A binder for the endoribonuclease Nob1 from Methanopyrus faced a mixed chemical problem. The site combined nonpolar side chains on helices, charged groups around them, and backbone atoms available for hydrogen bonding. A partner had to cover the nonpolar surface without burying polar groups unpaired. All structures here were computed, and every statement about binding is a prediction drawn from a modelled interface, not a measurement.

Target sequence: MLGGTQLTTYVLDTSALIKGVPPELLDGPAYTVPEVIEELKDDLSRVRYEVASVRVKEPEDWAVRRARRRAKVTGDLPRLSKTDLKVLALAIELMEEQDVVLVSSDYSVQNVALTLGIRVYGPVHGEVDEVIGPGGRRWRPSV

Starting 64-residue minibinder: NKEKIEKKYIKQRTEQLKEYNRELEEREKQLKSKAFDKYEKERIKKYAEILKIMKKVLEEVLAQ

Predicted complex (target, then binder):
């Protein structure tokens, strides 16, 4: 077997794009949903490089239904927006073929994702806990 | 090596812009097609609006 970097696919919510890790620093492709871009319209000047580095993809209806059902089971549904459900759905859809990490600071999104077996990155959750930025800038919750 | 990273970034964003142009053409064809009902076309229109936003962002980033 040839040694090589296994591509991890990242799915980003609004908080990840506003607060978070520049997608070009992730070690694989980054996606979000159209509704996240709609939420960012007033912030586009500030986050244009982050937004430029993300591919937009509409999740399929079956994945949205699965995300909604899981959130209902976990009790998180009342705290999740329609945008949150579509971000979760995109992650569900992509994990069928790829290794997926969902990047979010929202605890309800993180909780539903974890119950679905989706890897999660966030400052409180800590599964992916550091990123080295352009020019050697470090990005860690505790630094 | 910043120069290599910047060149890779520009190449990736240029290809991404080409992909959005192709996807916009496909969505415009779908909006003219009778294969989609009113609700499906409204979703296609909303998605196309977001693709236009993404295209504009990419054009601005590449113009620097």
């Amino acid at each position: 077997m040839l040694g090589g970097t296994q591509l991890t696919t990242y799915v980003l919510d609004t908080s990840a794009l506003i607060k978070g890790v520049p997608p070009e620093l992730l070690d694989g492709p980054a996606y979000t949903v159209p509704e996240v871009i709609e939420e960012l319209k007033d912030d586009l000047s500030r986050v244009r490089y982050e937004v430029a580095s993300v591919r937009v993809k509409e999740p399929e209806d079956w994945a949205v239904r699965r995300a909604r059902r899981r959130a209902k089971v976990t009790g998180d549904l009342p705290r999740l927006s329609k945008t949150d459900l579509k971000v979760l759905a995109l992650a569900i859809e992509l994990m069928e073929e790829q290794d997926v990490v969902l990047v979010s600071s929202d605890y309800s999104v993180q909780n539903v994702a974890l119950t679905l077996g989706i890897r999660v990155y966030g400052p409180v959750h800590g599964e992916v806990d550091e990123v080295i930025g352009p020019g050697g800038r470090r990005w860690r919750p505790s630094v | 090596n910043k120069e290599k990273i910047e060149k890779k970034y520009i190449k990736q964003r240029t290809e991404q812009l080409k992909e959005y142009n192709r996807e916009l053409e496909e969505r415009e064809k779908q909006l003219k097609s009778k294969a989609f009902d009113k609700y499906e076309k409204e979703r296609i229109k909303k998605y196309a609006e977001i693709l236009k936003i993404m295209k504009k962002v990419l054009e601005e980033v590449l113009a620097q």

The binder's first helix supplied mainly polar contacts: Arg13, Gln16 and Tyr20 hydrogen-bonded to the target's backbone at Ala52, Val54 and Val56, and Glu19 formed a salt bridge with the target's Arg55. Its second helix laid Tyr47, Ile50, Ile53, Met54, Val57, Leu58 and Val61 across the target. All substitutions below are in the binder.

The first trial combined Gln16Trp, Glu19Trp, Val57Met and Gln64Trp, and the predicted association deteriorated greatly. Trp16 and Trp19 both lay against the target's Arg55, but the backbone hydrogen bonds of Gln16 and the salt bridge of Glu19 were gone. Met57 touched the target's Val51 in place of Ala52, Trp64 gave up a hydrogen bond to the target's Tyr49, and the binder's Arg13 lost its backbone bond. Added bulk apparently did not repay the polar losses, though no one substitution could be blamed.

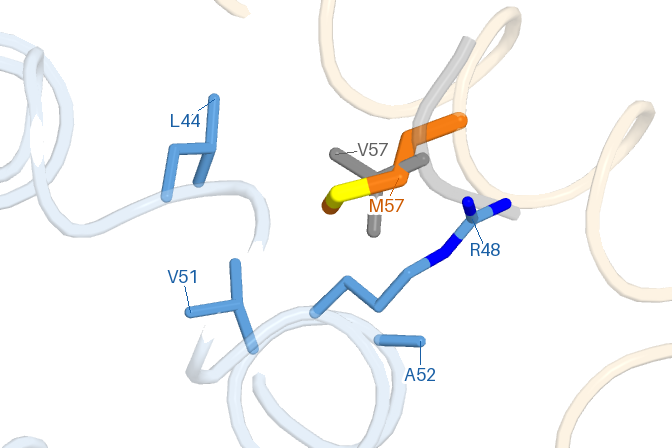
Val57Met beside the target's Leu44, Arg48, Val51 and Ala52, with the old side chain gray, the new one orange and target residues blue. In every panel, a dashed line is a polar contact in that particular model; a bond that most other predictions lack is treated as absent in the text.

The variant carrying Glu19Asp, Ile50Val, Met54Arg and Val61Leu was predicted to bind far less strongly. It could not be placed reliably on the target, so its contacts were unknown. The binder's Met54 had rested on the target's Ile37, Val51 and Val56, where an arginine's charge would be costly to bury. That was a plausible cause, but the shorter side chains at 19 and 50 and the larger one at 61 may have contributed.

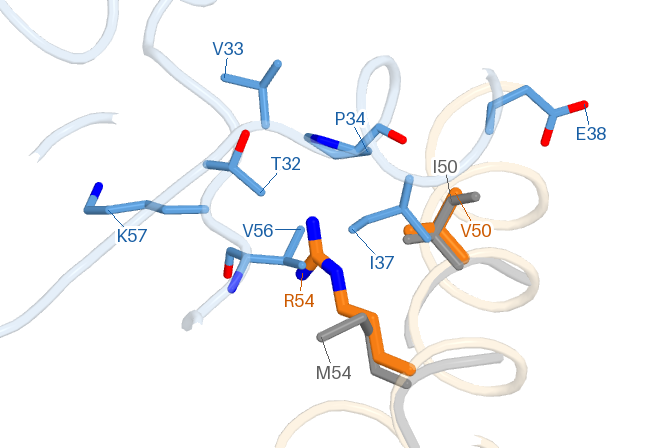
Met54Arg and Ile50Val laid onto the earlier design's pose, near target residues including Pro34, Ile37, Glu38 and Val56.

The computed verdict on Met54Tyr alone was reduced binding. Tyrosine kept methionine's nonpolar partners and added a hydrogen bond to the backbone of the target's Val54. However, the binder's Tyr47 lost its backbone bond to the target's Val56, and the binder's Val57 left the target's Ala52. The rigid ring may have displaced neighboring contacts that flexible methionine accommodated.

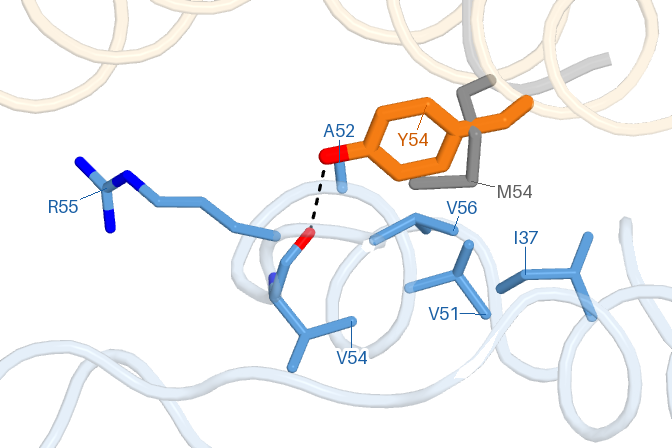
Met54Tyr among the target's Ile37, Val51, Ala52, Val54, Arg55 and Val56.

The next trial made Lys2Glu, Glu19Asn, Tyr20Arg and Ile50Tyr, and its predicted effect was strongly unfavorable. No dependable arrangement of the complex emerged. The binder's Lys2 had held no steady contact, but the other substitutions removed the charge paired with the target's Arg55, replaced a backbone-bonding tyrosine with a cation, and put a large ring where isoleucine had fitted against the target's Pro34, Ile37 and Glu38. Any of these could have mattered.

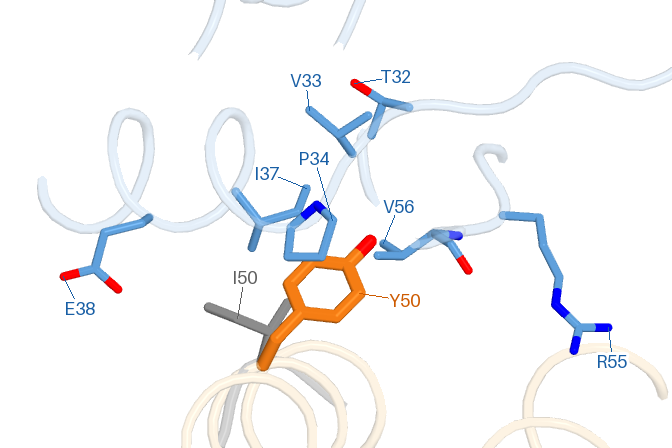
Ile50Tyr superimposed on the earlier design's pose, near target residues including Pro34, Ile37, Glu38 and Val56.

In a word, the prediction for Tyr20Phe was worse. This substitution removed only the hydroxyl, and with it the hydrogen bonds to the backbone of the target's Val54 and Val56. The remaining ring just grazed Val54. The binder's Met54 gained contact with that valine, while its Val57 lost the target's Ala52. The hydroxyl thus appeared to be an important anchor on the target's loop.

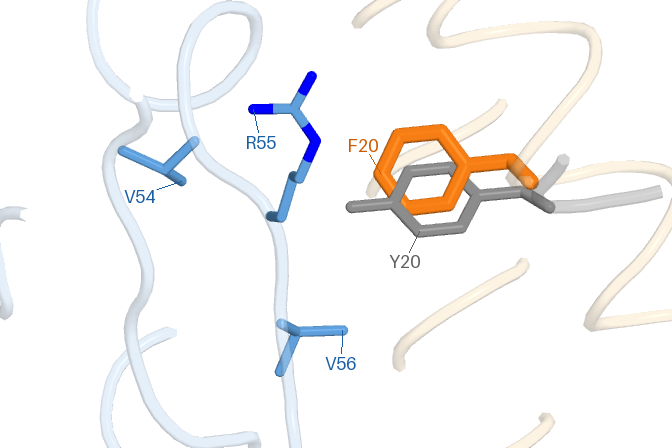
Tyr20Phe next to the target's Val54, Arg55 and Val56.

With Met54Ile, the modelled association weakened. Isoleucine still met the target's Ile37 and Val56 but no longer reached Val51. As with tyrosine at this position, the binder's Tyr47 lost its backbone bond and its Val57 lost the target's Ala52. Hydrophobicity alone seemed insufficient, and methionine's long, unbranched shape probably mattered too.

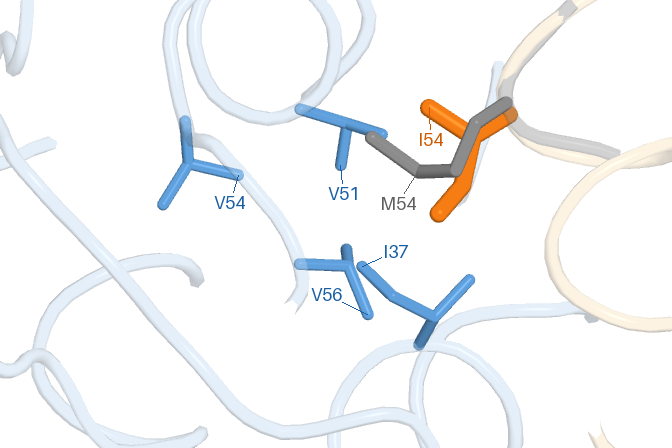
Met54Ile with the target's Ile37, Val51, Val54 and Val56.

The variant with Gln16Ile, Ile50Trp, Ile53Trp and Gln64Trp was expected to bind much less strongly. Its position on the target was uncertain. Isoleucine could not reproduce the backbone bonds of the binder's Gln16, and tryptophans at 50 and 53, a helical turn apart, may have crowded the target helix bearing Ile37 and Lys41. These effects could not be separated from that of replacing Gln64.

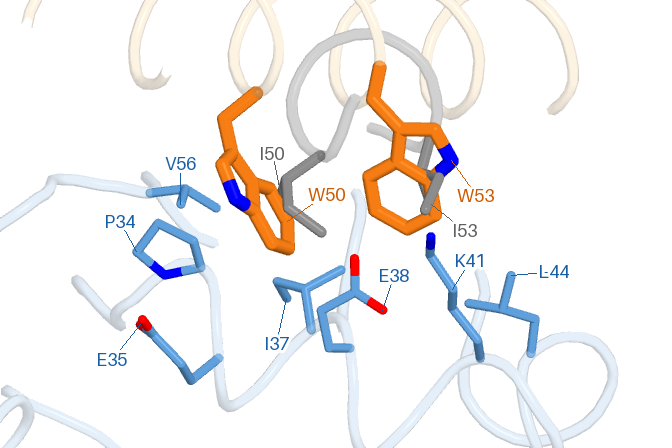
Ile50Trp and Ile53Trp facing target residues including Pro34, Ile37, Glu38, Lys41 and Leu44.

For Tyr9Lys, Glu19Lys, Tyr20Ala and Tyr47His, the computed verdict was greatly reduced binding. Again the model found no convincing placement. Lysine at 19 would bring a positive charge toward the target's Arg55, and alanine at 20 lacked both ring and hydroxyl. Histidine at 47 was shorter than the tyrosine that had touched the target's Pro34 and Glu58 and bonded to its Val56 backbone. The binder's Tyr9 had made only glancing contact. The starting sequence remained the best design so far.

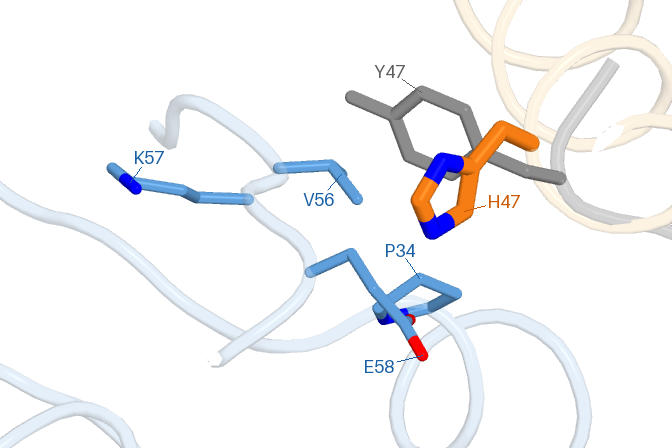
Tyr47His laid onto the earlier design's pose, beside the target's Pro34, Val56, Lys57 and Glu58.

The following trial made Tyr9Trp, and its predicted effect was favorable. On the first helix, tyrosine had only brushed the target's Tyr49, Ala52 and Ser53. Tryptophan packed against Glu24, Tyr49 and Ala52 and hydrogen-bonded to Ser53, while the binder's Tyr20 gained packing on the target's Val56. The indole probably suited this spot because it offered a broader surface together with a hydrogen-bond donor. This variant became the best design so far.

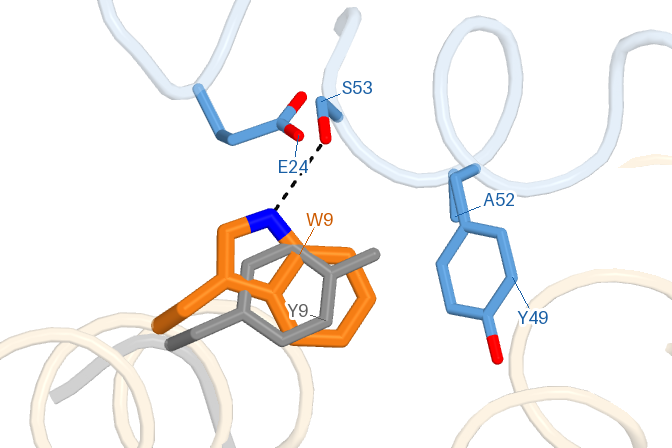
Tyr9Trp beside the target's Glu24, Tyr49, Ala52 and Ser53.

Put briefly, the prediction for Asn21Ile was far worse. The binder's Asn21 had made no steady contact with the target, yet the variant had no reliable bound position. The contacts did not explain this, although an effect on the binder's own structure was possible.

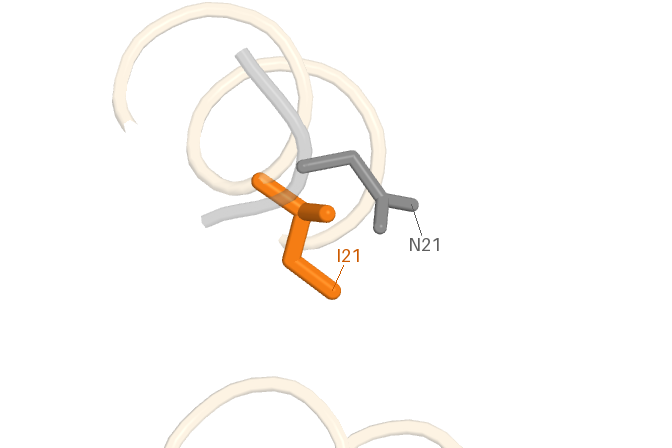
Asn21Ile superimposed on the earlier design's pose, with no target residue close enough to be drawn.

With Trp9Tyr, Tyr20Phe, Val57Ile and Val61Lys, the predicted association deteriorated sharply. The complex could not be modelled with confidence. The first substitution reversed the earlier gain, and the second had already been unfavorable alone. Ile57 added bulk against the target's Leu44, Arg48, Val51 and Ala52, while Lys61 would place a positive charge near the target's Arg48. Their individual shares were unknown.

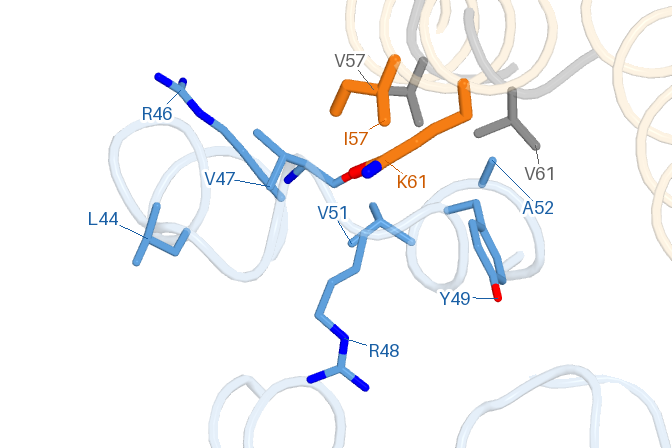
Val57Ile and Val61Lys near target residues including Leu44, Arg48, Tyr49, Val51 and Ala52.

The variant combining Tyr20Phe, Gln30Lys, Lys52Glu and Val57Ile was predicted to bind less strongly. Phe20 lost the bond and packing to the target's Val56, and Ile57 kept the target's Leu44, Arg48 and Val51 but not Ala52. Binder positions 30 and 52 made no steady contact before or after. The binder's Arg43 gained a salt bridge to the target's Glu58, but its Trp9, Arg13 and Ile53 each lost some packing. The missing hydroxyl might have sufficed to explain the decline, leaving the role of Val57Ile unclear.

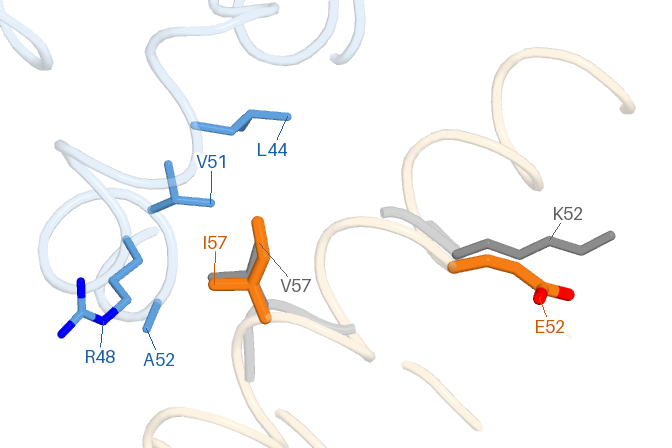
Val57Ile and Lys52Glu, shown with the target's Leu44, Arg48, Val51 and Ala52.

The computed verdict on Gln16Asp, Arg27Lys, Ala48Ile and Glu60Asp was improved binding. Only position 16 touched the target, where aspartate exchanged glutamine's backbone bonds to Ala52 and Val54 for packing on Arg55. The binder's Glu19 lost its salt bridge to that arginine, and its Tyr20 lost packing on the target's Val56. Extra negative charge near Arg55 may have helped, as might changes within the binder, but the contacts did not clearly account for the gain. All four substitutions joined Trp9 in the best design so far.

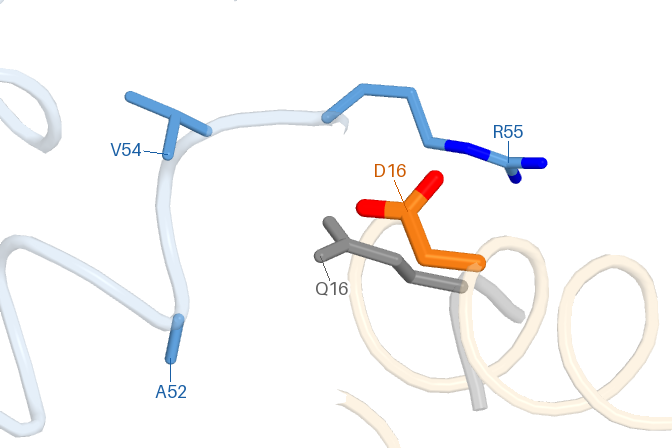
Gln16Asp beside the target's Ala52, Val54 and Arg55.

Another trial made Trp9Val, Glu19Asp, Glu23Lys and Ile50Leu, with a strongly unfavorable predicted effect. Val9 retained none of tryptophan's contacts. The shorter Asp19 no longer touched the target's Arg55, and Lys23 abolished the salt bridge that Glu23 had made with it. Leu50 kept the target's Pro34 and Ile37 but lost Glu38 and Val56. The binder's Tyr20 and Tyr47 also shed packing, so the decline probably reflected losses on both helices.

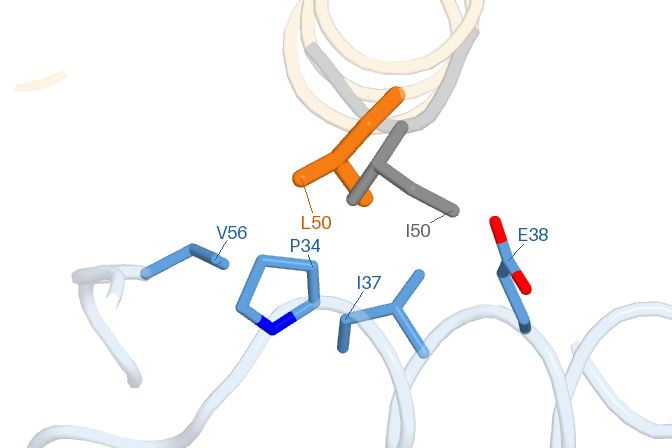
Ile50Leu with the target's Pro34, Ile37, Glu38 and Val56.

In a word, the prediction for Arg43Lys was neutral. Although the binder's Arg43 had formed salt bridges with the target's Glu58 and Asp61 in the starting model, it had no steady contact in the best design so far, and neither did lysine. The exchange preserved the charge and seemed tolerated, but it was not carried forward.

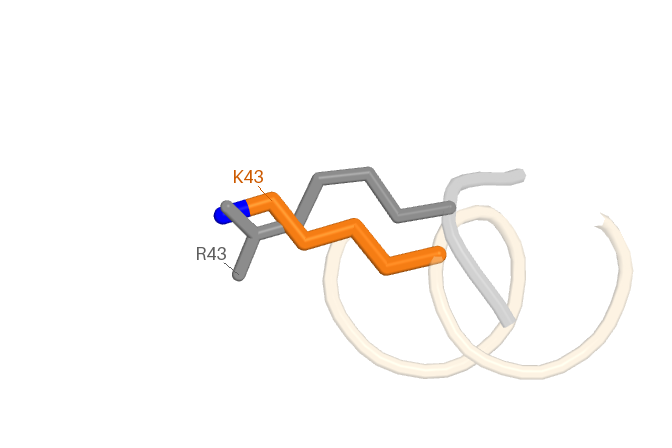
Arg43Lys, with no target residue near enough to be drawn.

With Arg13Glu, Glu19Lys, Ile50Val and Ile53Trp, the modelled association deteriorated greatly. No trustworthy arrangement was found. Glutamate at 13 could not donate arginine's hydrogen bond to the target's Ala52 backbone, and lysine at 19 would face the like-charged Arg55. Valine would fill less space at 50, while tryptophan might crowd the target's Ile37, Lys41 and Leu44. Each was a possible contributor.

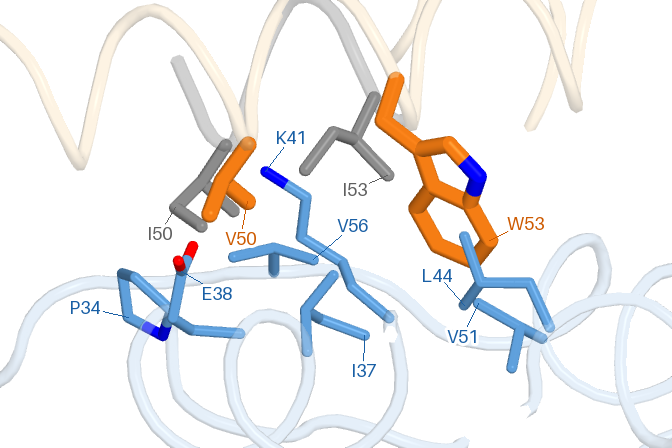
Ile50Val and Ile53Trp near target residues including Pro34, Ile37, Glu38, Lys41 and Leu44.

The best design overall carried Tyr9Trp, Gln16Asp, Arg27Lys, Ala48Ile and Glu60Asp. It had a confidently modelled interface and was predicted to bind better than the start.

Final sequence: NKEKIEKKWIKQRTEDLKEYNRELEEKEKQLKSKAFDKYEKERIKKYIEILKIMKKVLEDVLAQ

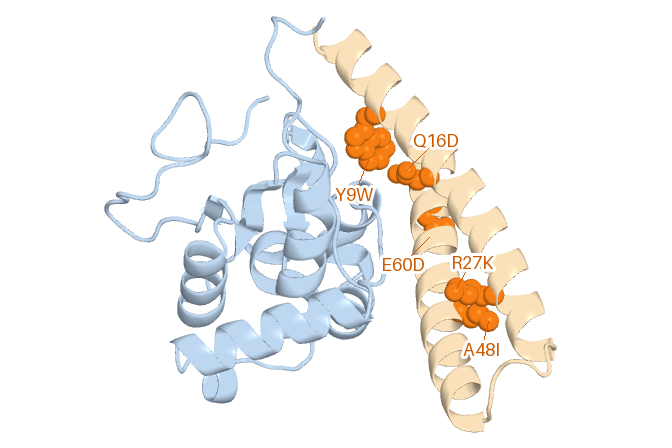
The whole final complex, with the target pale blue, the binder pale orange and side chains that differ from the start as orange spheres.

On the binder's first helix, the predictions favored tryptophan at 9, covering the target's Tyr49 and Ala52 and bonding to Ser53, and tyrosine at 20, bonding to the Val56 backbone. Arg13 supplied another backbone bond, and acidic residues at 16, 19 and 23 gathered around the target's Arg55, with Glu23 forming the salt bridge. On the second helix, they favored methionine at 54 against the target's Ile37, Val51 and Val56, flanked by Tyr47, Ile50, Ile53, Val57, Leu58 and Val61. The binder's Glu49 remained near the like-charged Glu38 of the target, an untested possible liability.

The single substitutions gave the firmest predicted guidance: keep Trp9, the Tyr20 hydroxyl and Met54, and do not assume that a residue without target contacts, such as Asn21, is free to change. Less certainly, because they came only in combinations, the predictions disfavored positive charges facing the target's Arg55, charges within the nonpolar patch, and large rings in place of the second helix's isoleucines.